# Substitutions in a nanobody against a bacterial DUF190 domain-containing protein

Target, a bacterial DUF190 domain-containing protein: MDVYHIWCDLQLGSSDVEFADAVRAYLGRLAEDGRIAGHRLTRRKLGLGPRTLGEFQIEIDVEELAQLDRAFGEVSRREAPIESLHHAVNRHAARVEFALYRDFPDPGRVRGSERF

Starting nanobody, numbered sequentially along its chain: QVQLQESGGGLVQAGGSLRLSCAASGSSFIPNLMGWYRQAPGKQRELVAHSSSGGGTDYADSVKGRFTISRDNAKNTVYLQMNSLKPEDTAVYYCNALLIRSMFDVHLYWGQGTQVTVSS

This is the structural model for those sequences.
């Protein structure tokens, strides 16, 4: 499984609950349609963590990187309801950072030969 | 809008070397990931190597130690140096590029492919 991580803050004056509702509506619809494998929204706890990362984190699970292209590309080209849900998330977000991670250990990892 | 152009394929004897090139054009963004896949007749397309804009690399086990991926970010070009070529390396080699422009703006582009043929 590959994981697309997103960190962001909210735009000044944005509602945190409305942002959470928008994220759930958008990514929930993508998951319902089978376009992504899973999603999760979390928020910084107790102010702990690097200042370079945003207050909120979104995790999007996909089986392969090409699924991200298909999931986001087709949605933005085609369907008014889902395009509106996509916009409802984007309008709240500020200071966006992203990264790609994968499950570890992966099936090909061999013990004893590789060091961090 | 992003176009990938492969070059450097051809016919080579076993034990020989080839260098593939792939230039990305049509975007002001540096691709987050560029890489090489290959597809032999009757087989699934498989990963050969990836190179990220941050300098990370990844290789398929079957090419590790023989192939080297490198990248020139100023030219948006990725290279695959293929040494110690085997008949099993015969395939069409495809370049790809992943661009992440914003939170939900992720695109994967493919080249048209270049044939590599390794004769005994």
């Amino acid at each position: 499984m590959d994981v697309y991580h997103i960190w962001c803050d909210l735009q000044l004056g944005s509602s945190d609950v409305e942002f959470a509702d928008a994220v759930r509506a958008y990514l929930g619809r993508l998951a319902e349609d089978g376009r992504i494998a899973g999603h999760r929204l979390t928020r910084r706890k107790l102010g702990l963590g690097p200042r370079t990362l945003g207050e909120f984190q979104i995790e999007i699970d996909v089986e392969e990187l090409a699924q991200l292209d298909r999931a986001f590309g087709e949605v933005s080209r085609r369907e008014a309801p889902i395009e509106s849900l996509h916009h409802a998330v984007n309008r709240h977000a500020a200071r966006v950072e992203f990264a790609l991670y994968r499950d570890f250990p992966d099936p090909g990892r061999v013990r004893g030969s590789e060091r961090f | 809008q992003v176009q990938l152009q492969e070059s450097g394929g051809g016919l080579v004897q076993a034990g020989g070397s080839l260098r593939l090139s792939c230039a990305a054009s049509g975007s002001s963004f540096i691709p987050n990931l560029m890489g090489w896949y290959r597809q032999a007749p009757g087989k699934q397309r498989e990963l050969v190597a990836h190179s990220s804009s941050g300098g990370g690399t990844d290789y398929a086990d079957s090419v590790k130690g023989r192939f080297t991926i490198s990248r020139d970010n100023a030219k948006n070009t990725v290279y695959l140096q293929m040494n110690s070529l085997k008949p099993e390396d015969t395939a069409v080699y495809y370049c790809n590029a992943l661009l992440i422009r914003s939170m939900f703006d992720v695109h994967l582009y493919w080249g048209q492919g270049t044939q590599v043929t390794v004769s005994s």

All structures and outcomes here are computed predictions, untested by experiment.

## Trial 1: L98→Y + I100→V + F104→Y

Computed binding goes down sharply with L98→Y + I100→V + F104→Y, all in the binder's CDR3 loop. Originally, L98 grazes target L65 and L100, I100 rests against target Y4 and F98, and F104 sits among target I6, Y26, L27, I60, F72, H86 and V89. The variant cannot be placed reliably. A hydroxyl may be costly in that largely hydrophobic pocket, but the substitutions cannot be separated. The starting design remains the incumbent.

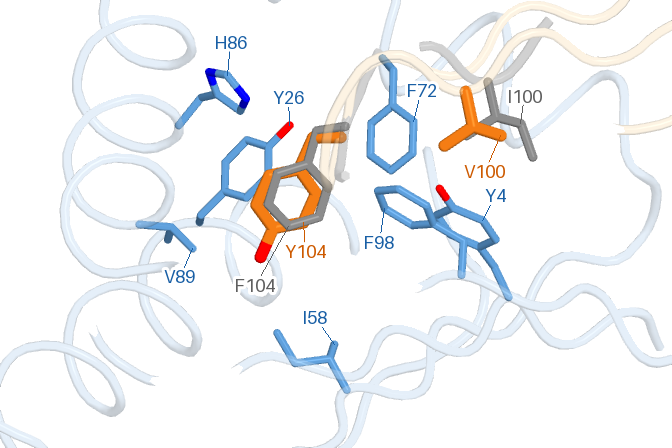
F104→Y and I100→V near target Y4, Y26, F72 and F98, with old side chains gray, new ones orange and target residues blue. These views use one predicted model apiece and draw its polar contacts as dashes; the description keeps to bonds found in a majority of the models.

## Trial 2: L108→Y

L108→Y raises predicted affinity. At this CDR3 position, leucine lies against A66 and D69 on a target helix. Tyrosine keeps both, reaches target L65 and adds a backbone hydrogen bond to D69. Its broad ring probably covers the helix better. This variant becomes the incumbent.

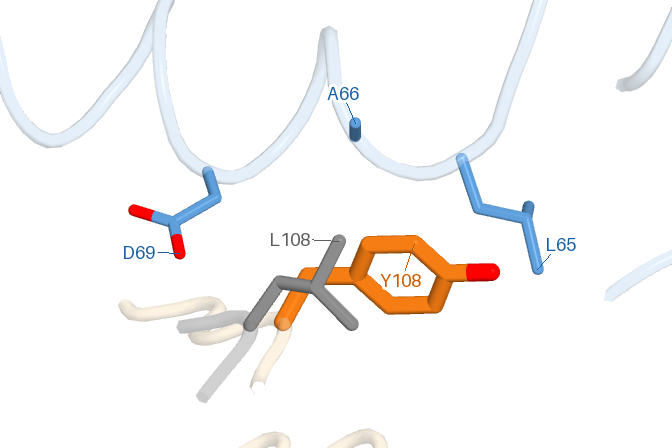
L108→Y beside target L65, A66 and D69.

## Trial 3: L33→R + L98→F

With L33→R + L98→F, predicted affinity falls. Binder position 33, in CDR1, has no lasting target contact with either side chain. F98 in the binder packs against target L65 and L100, where leucine only brushed L100. The added contact does not explain the loss, and neither substitution is kept.

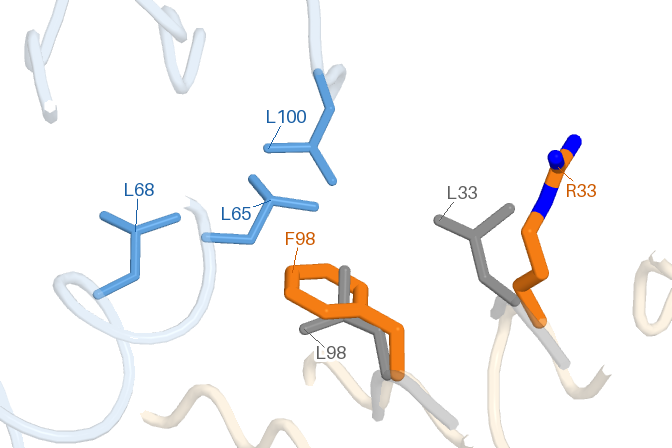
L98→F and L33→R with target L65, L68 and L100.

## Trial 4: L33→V + I100→D

L33→V + I100→D sends computed binding far down, leaving no dependable binding arrangement. Binder L33 had no stable contact to lose, whereas I100 lay against target strand residues Y4 and F98. Pressing a carboxylate against those rings is the likelier problem, since it would shed water without gaining a countercharge. The incumbent stays.

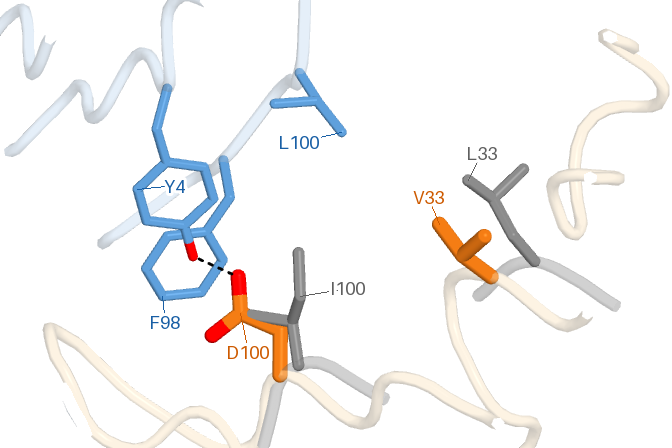
I100→D and L33→V with target Y4, F98 and L100.

## Trial 5: V106→W

Predicted affinity falls steeply with V106→W in CDR3. Tryptophan retains valine's target partners, Y4, L68 and F72, and adds a backbone-to-backbone hydrogen bond with F72. However, the binder shifts: its D105 gains a salt bridge to target R77, while its Y108 loses target L65, A66 and the hydrogen bond to D69. The bulky ring apparently fits only at a neighbor's expense, and it is discarded.

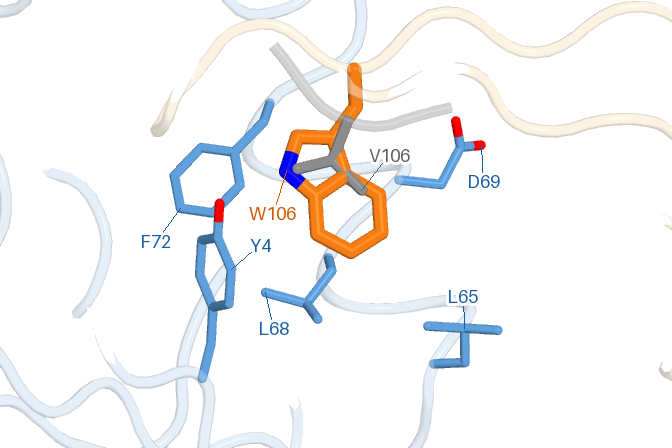
V106→W among target Y4, L68 and F72.

## Trial 6: L98→I

Computed binding goes down with L98→I. Leucine skims target L100, and isoleucine skims both L65 and L100. Such faint contacts offer little explanation, though branching nearer the backbone might disturb the base of CDR3. The binder keeps L98.

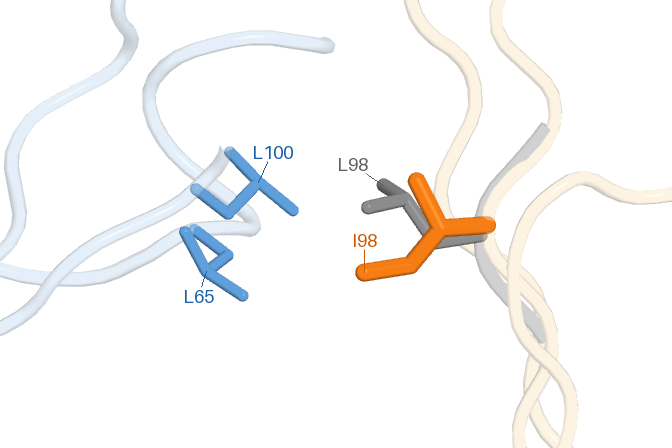
L98→I near target L65 and L100.

## Trial 7: L33→F + M103→W + D105→I

L33→F + M103→W + D105→I produces a large fall in predicted affinity. In CDR3, M103 contacts target I6 and N90 and makes a backbone hydrogen bond to target Y4. Tryptophan preserves these, reaches target V89, A93 and V96, and hydrogen-bonds to N90. Binder F33 makes no lasting contact, and I105 loses aspartate's light touch on target F72.

Meanwhile, binder F104 loses target I60 and V89, and binder V106 loses target Y4. Tryptophan may be crowding its neighbors, though it is not tested alone. Nothing carries forward.

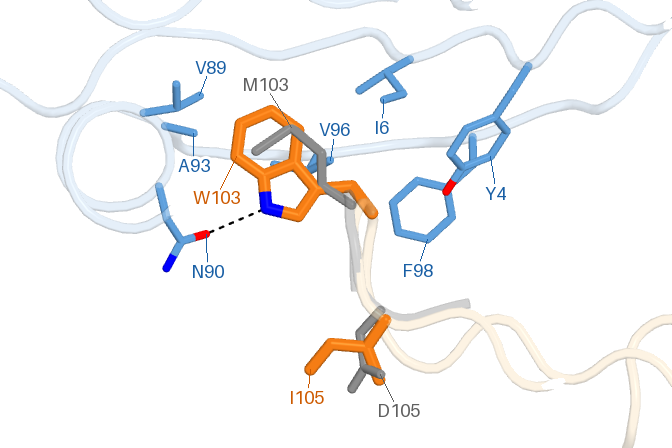
M103→W and D105→I with target Y4, I6, V89 and N90.

## Trial 8: L98→V + S102→D + F104→V

Under L98→V + S102→D + F104→V, computed binding goes down heavily and the complex becomes uncertain. Binder L98 and S102 had only glancing contacts, with target L100 and Y4 respectively, while F104 filled the pocket. Valine may be too short there, but the new charge or V98 could also contribute. The incumbent is unchanged.

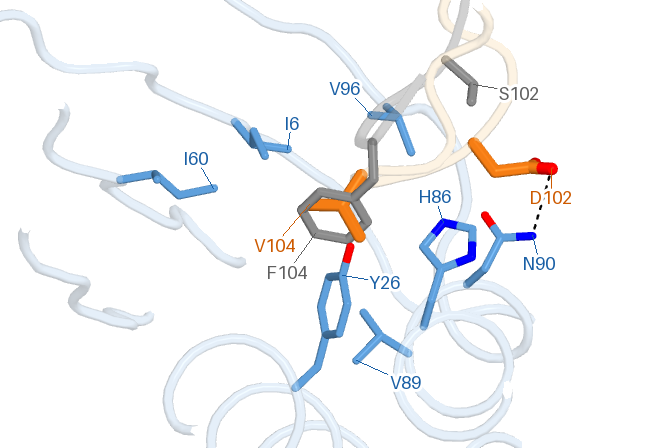
F104→V and S102→D with target I6, Y26, H86 and V89.

## Trial 9: M103→I + Y108→F

Predicted affinity falls a long way with M103→I + Y108→F. Binder I103 keeps methionine's contacts and adds target V96. Binder F108 still covers target L65, A66 and D69 but lacks the backbone hydrogen bond. Either that loss or isoleucine's stiffer, branched shape could matter. Both substitutions are dropped.

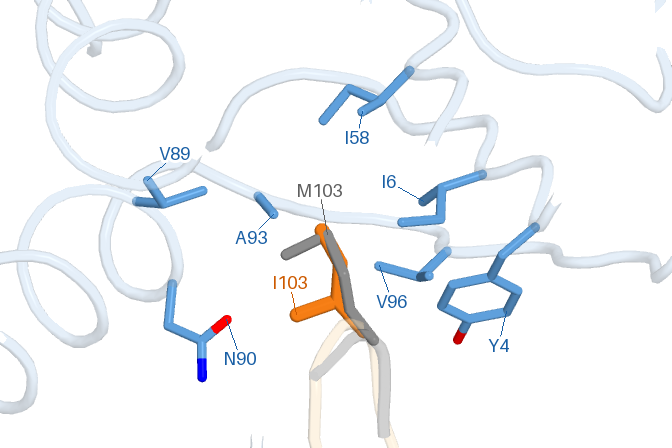
M103→I near target Y4, I6, N90 and V96.

## Trial 10: I100→L + F104→Y

I100→L + F104→Y brings computed binding sharply down. No credible complex emerges to replace binder I100's contacts with target Y4 and F98, or F104's in the pocket. Tyrosine at 104 again accompanies a large loss, suggesting an unwelcome hydroxyl, but both times position 100 also changes. The incumbent holds.

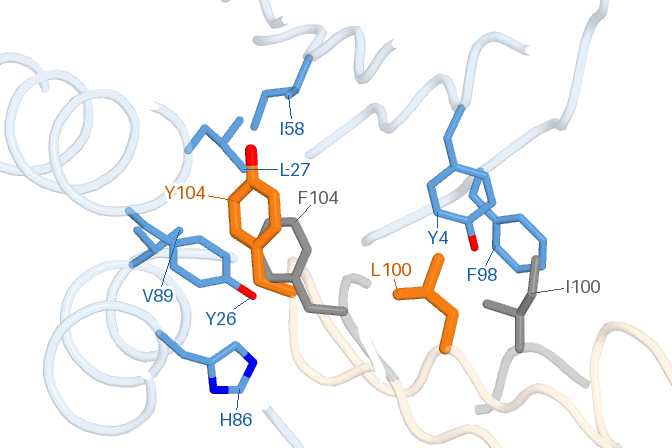
F104→Y and I100→L with target Y4, Y26, H86 and F98.

## Trial 11: V106→I + Y108→F

Predicted affinity falls with V106→I + Y108→F. Binder I106 meets the same target residues as valine, Y4, L68 and F72. Binder F108 retains all of tyrosine's contacts, this time including the backbone hydrogen bond to target D69, so that bond does not require the hydroxyl. The contacts leave the decline unexplained, and the pair is set aside.

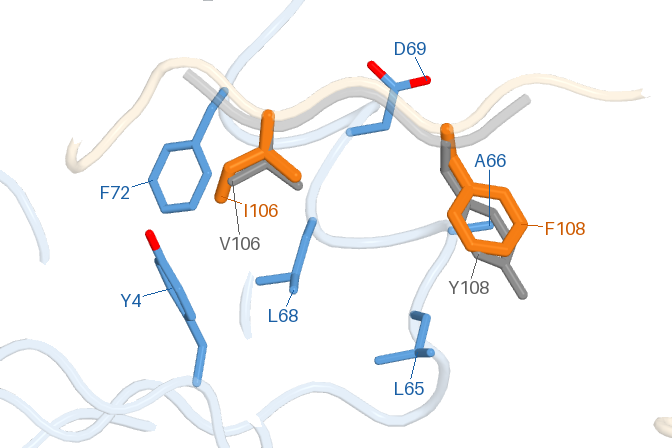
V106→I and Y108→F against target Y4, L65, D69 and F72.

## Trial 12: Y59→W + M103→L

For Y59→W + M103→L, computed binding goes far down, with no trustworthy placement on the target. Binder Y59, in CDR2, had no persistent target contact, so suspicion leans toward M103, which engaged target Y4, I6 and N90. Leucine is similarly hydrophobic but may lack the reach and flexibility needed. Neither change is adopted.

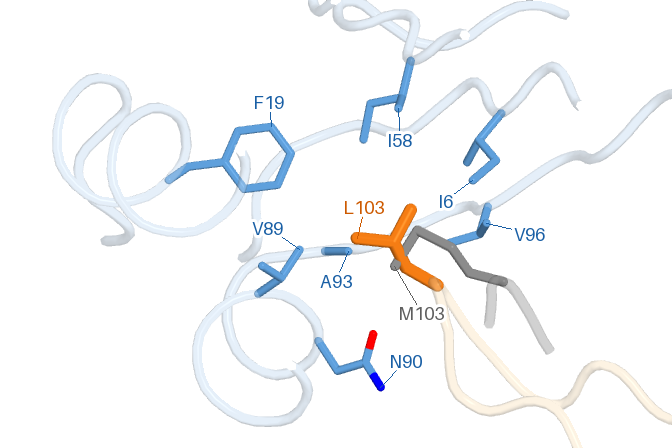
M103→L near target I6, V89, N90 and V96.

## Trial 13: F29→S + D58→A + F104→L

Computed binding goes up with F29→S + D58→A + F104→L. Binder positions 29 (CDR1) and 58 (CDR2) make no lasting target contact before or after. L104 gives up target I6 and I60, keeps Y26, F72, H86 and V89, and gains a backbone hydrogen bond to H86. Binder M103 also picks up target A93. A smaller hydrophobic side chain may let the loop settle better, although the other substitutions could contribute indirectly. All three enter the incumbent.

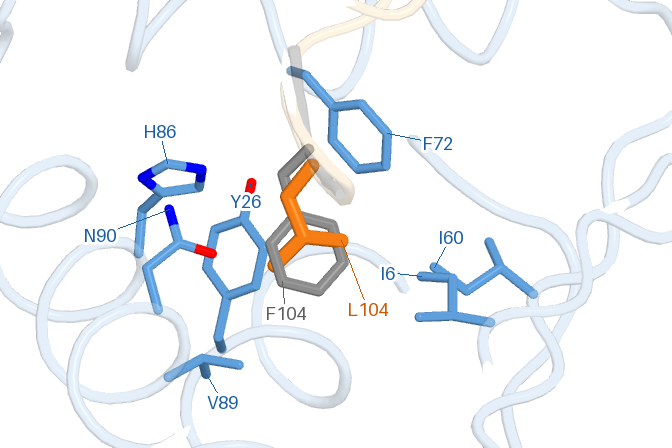
F104→L among target Y26, F72, H86 and V89.

## Trial 14: Y108→I

Y108→I makes predicted affinity fall sharply. Isoleucine keeps target L65, D69 and the backbone hydrogen bond, but loses target A66. As in trial 2, tyrosine outperforms an aliphatic side chain, plausibly because its ring spreads farther across the helix. Binder Y108 stays.

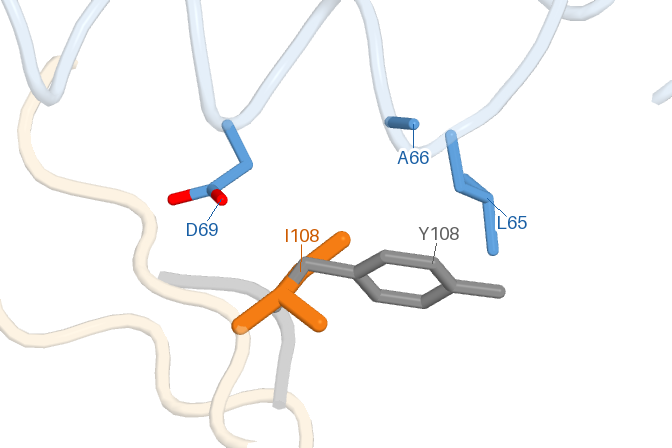
Y108→I beside target L65, A66 and D69.

## Trial 15: D105→L

A large fall in predicted affinity follows D105→L. The binder's aspartate only brushes target F72, whereas leucine lies against target V75 and S76, so lost packing is no explanation. Aspartate may support the loop's shape or favor a water-exposed position, and it is retained.

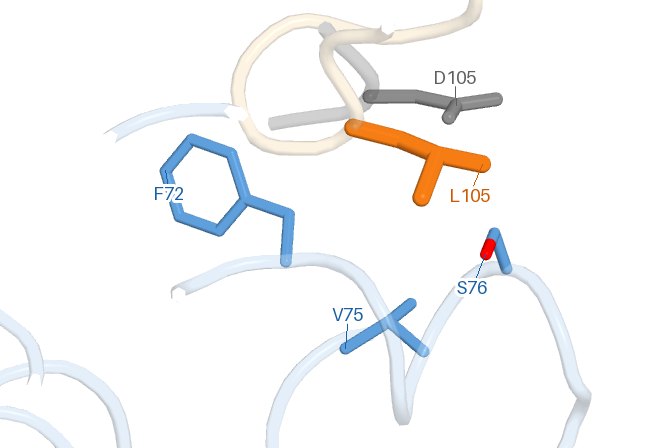
D105→L near target F72, V75 and S76.

## Trial 16: L33→A + V106→R

With L33→A + V106→R, computed binding goes down steeply and the binder's position becomes unreliable. In the incumbent, L33 grazes target L100, and V106 nestles among target Y4, L68 and F72. Long, charged arginine probably suits that hydrophobic site poorly, though alanine's effect is not isolated. Both are discarded.

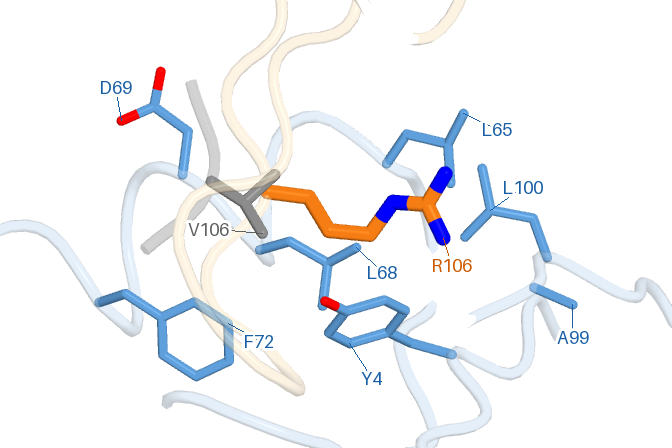
V106→R, laid onto the incumbent's pose, with target Y4, L68 and F72.

## Trial 17: M103→V

M103→V alone sends computed binding far down, and no convincing complex remains. The incumbent's methionine spans target I6, V89, A93 and V96 while making its backbone hydrogen bond to target Y4. Together with the isoleucine, leucine and tryptophan variants, this suggests a need for a long, slender side chain. Binder M103 is kept.

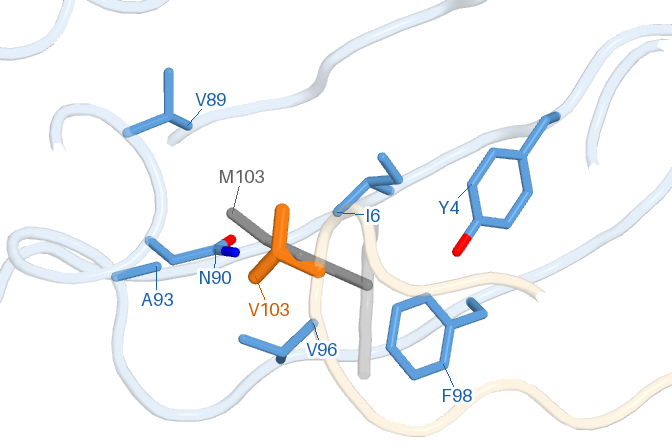
M103→V near target I6, V89, A93 and V96.

## Trial 18: P31→I + H107→K

Predicted affinity rises with P31→I + H107→K. Binder position 31, in CDR1, has no steady contact either way. In CDR3, H107 only skims target D69, but lysine forms a salt bridge with it, and binder L98 now packs against target L65. Charge pairing is the most direct explanation, although removing proline could also help. Both substitutions carry forward.

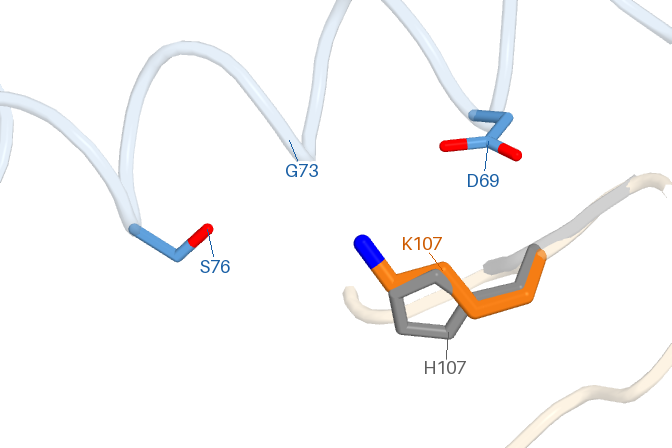
H107→K near target D69, G73 and S76.

## The resulting design

The best design carries F29→S + P31→I + D58→A + F104→L + H107→K + L108→Y. Its predicted affinity is far above the starting design's, and its interface is modelled confidently.

Final sequence: QVQLQESGGGLVQAGGSLRLSCAASGSSSIINLMGWYRQAPGKQRELVAHSSSGGGTAYADSVKGRFTISRDNAKNTVYLQMNSLKPEDTAVYYCNALLIRSMLDVKYYWGQGTQVTVSS

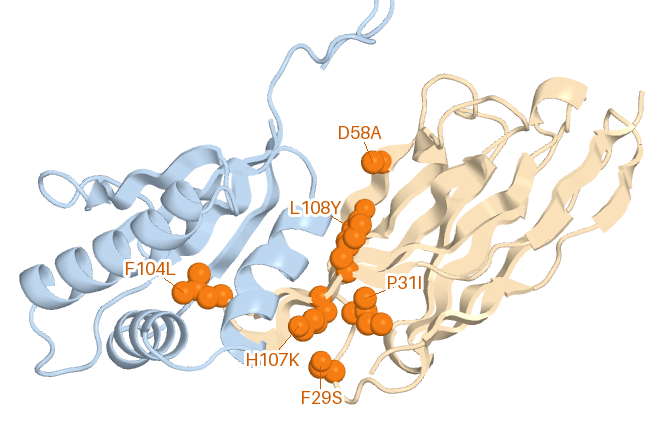
The final complex, with the target pale blue, the binder pale orange and side chains that differ from the start as orange spheres.

## What this target wants from a binder

The predictions favor a closely fitted, mostly hydrophobic CDR3. Binder I100 covers target Y4 and F98, flexible M103 reaches target I6, V89, A93 and V96, and compact V106 fits among target Y4, L68 and F72. The pocket lined by target Y26, F72, H86 and V89 accepts leucine or phenylalanine at binder position 104, with leucine in the best design.

Along the target helix bearing L65, A66 and D69, the predictions favor binder L98, a tyrosine ring at 108 and, less certainly, a positive charge at 107. Backbone hydrogen bonds from binder positions 103, 104 and 108 to target Y4, H86 and D69 complete the fit. Binder framework residue D61 lies near the like-charged target E114, a possible repulsion left untested.

The predictions disfavor replacing binder M103, a bulky residue at 106 and a hydrophobic residue in place of D105. Variants with charge at 100 or 106, or tyrosine or valine at 104, also fare poorly, though always alongside other substitutions. Extra contacts are no guide on their own, since several variants gain them while computed binding goes down.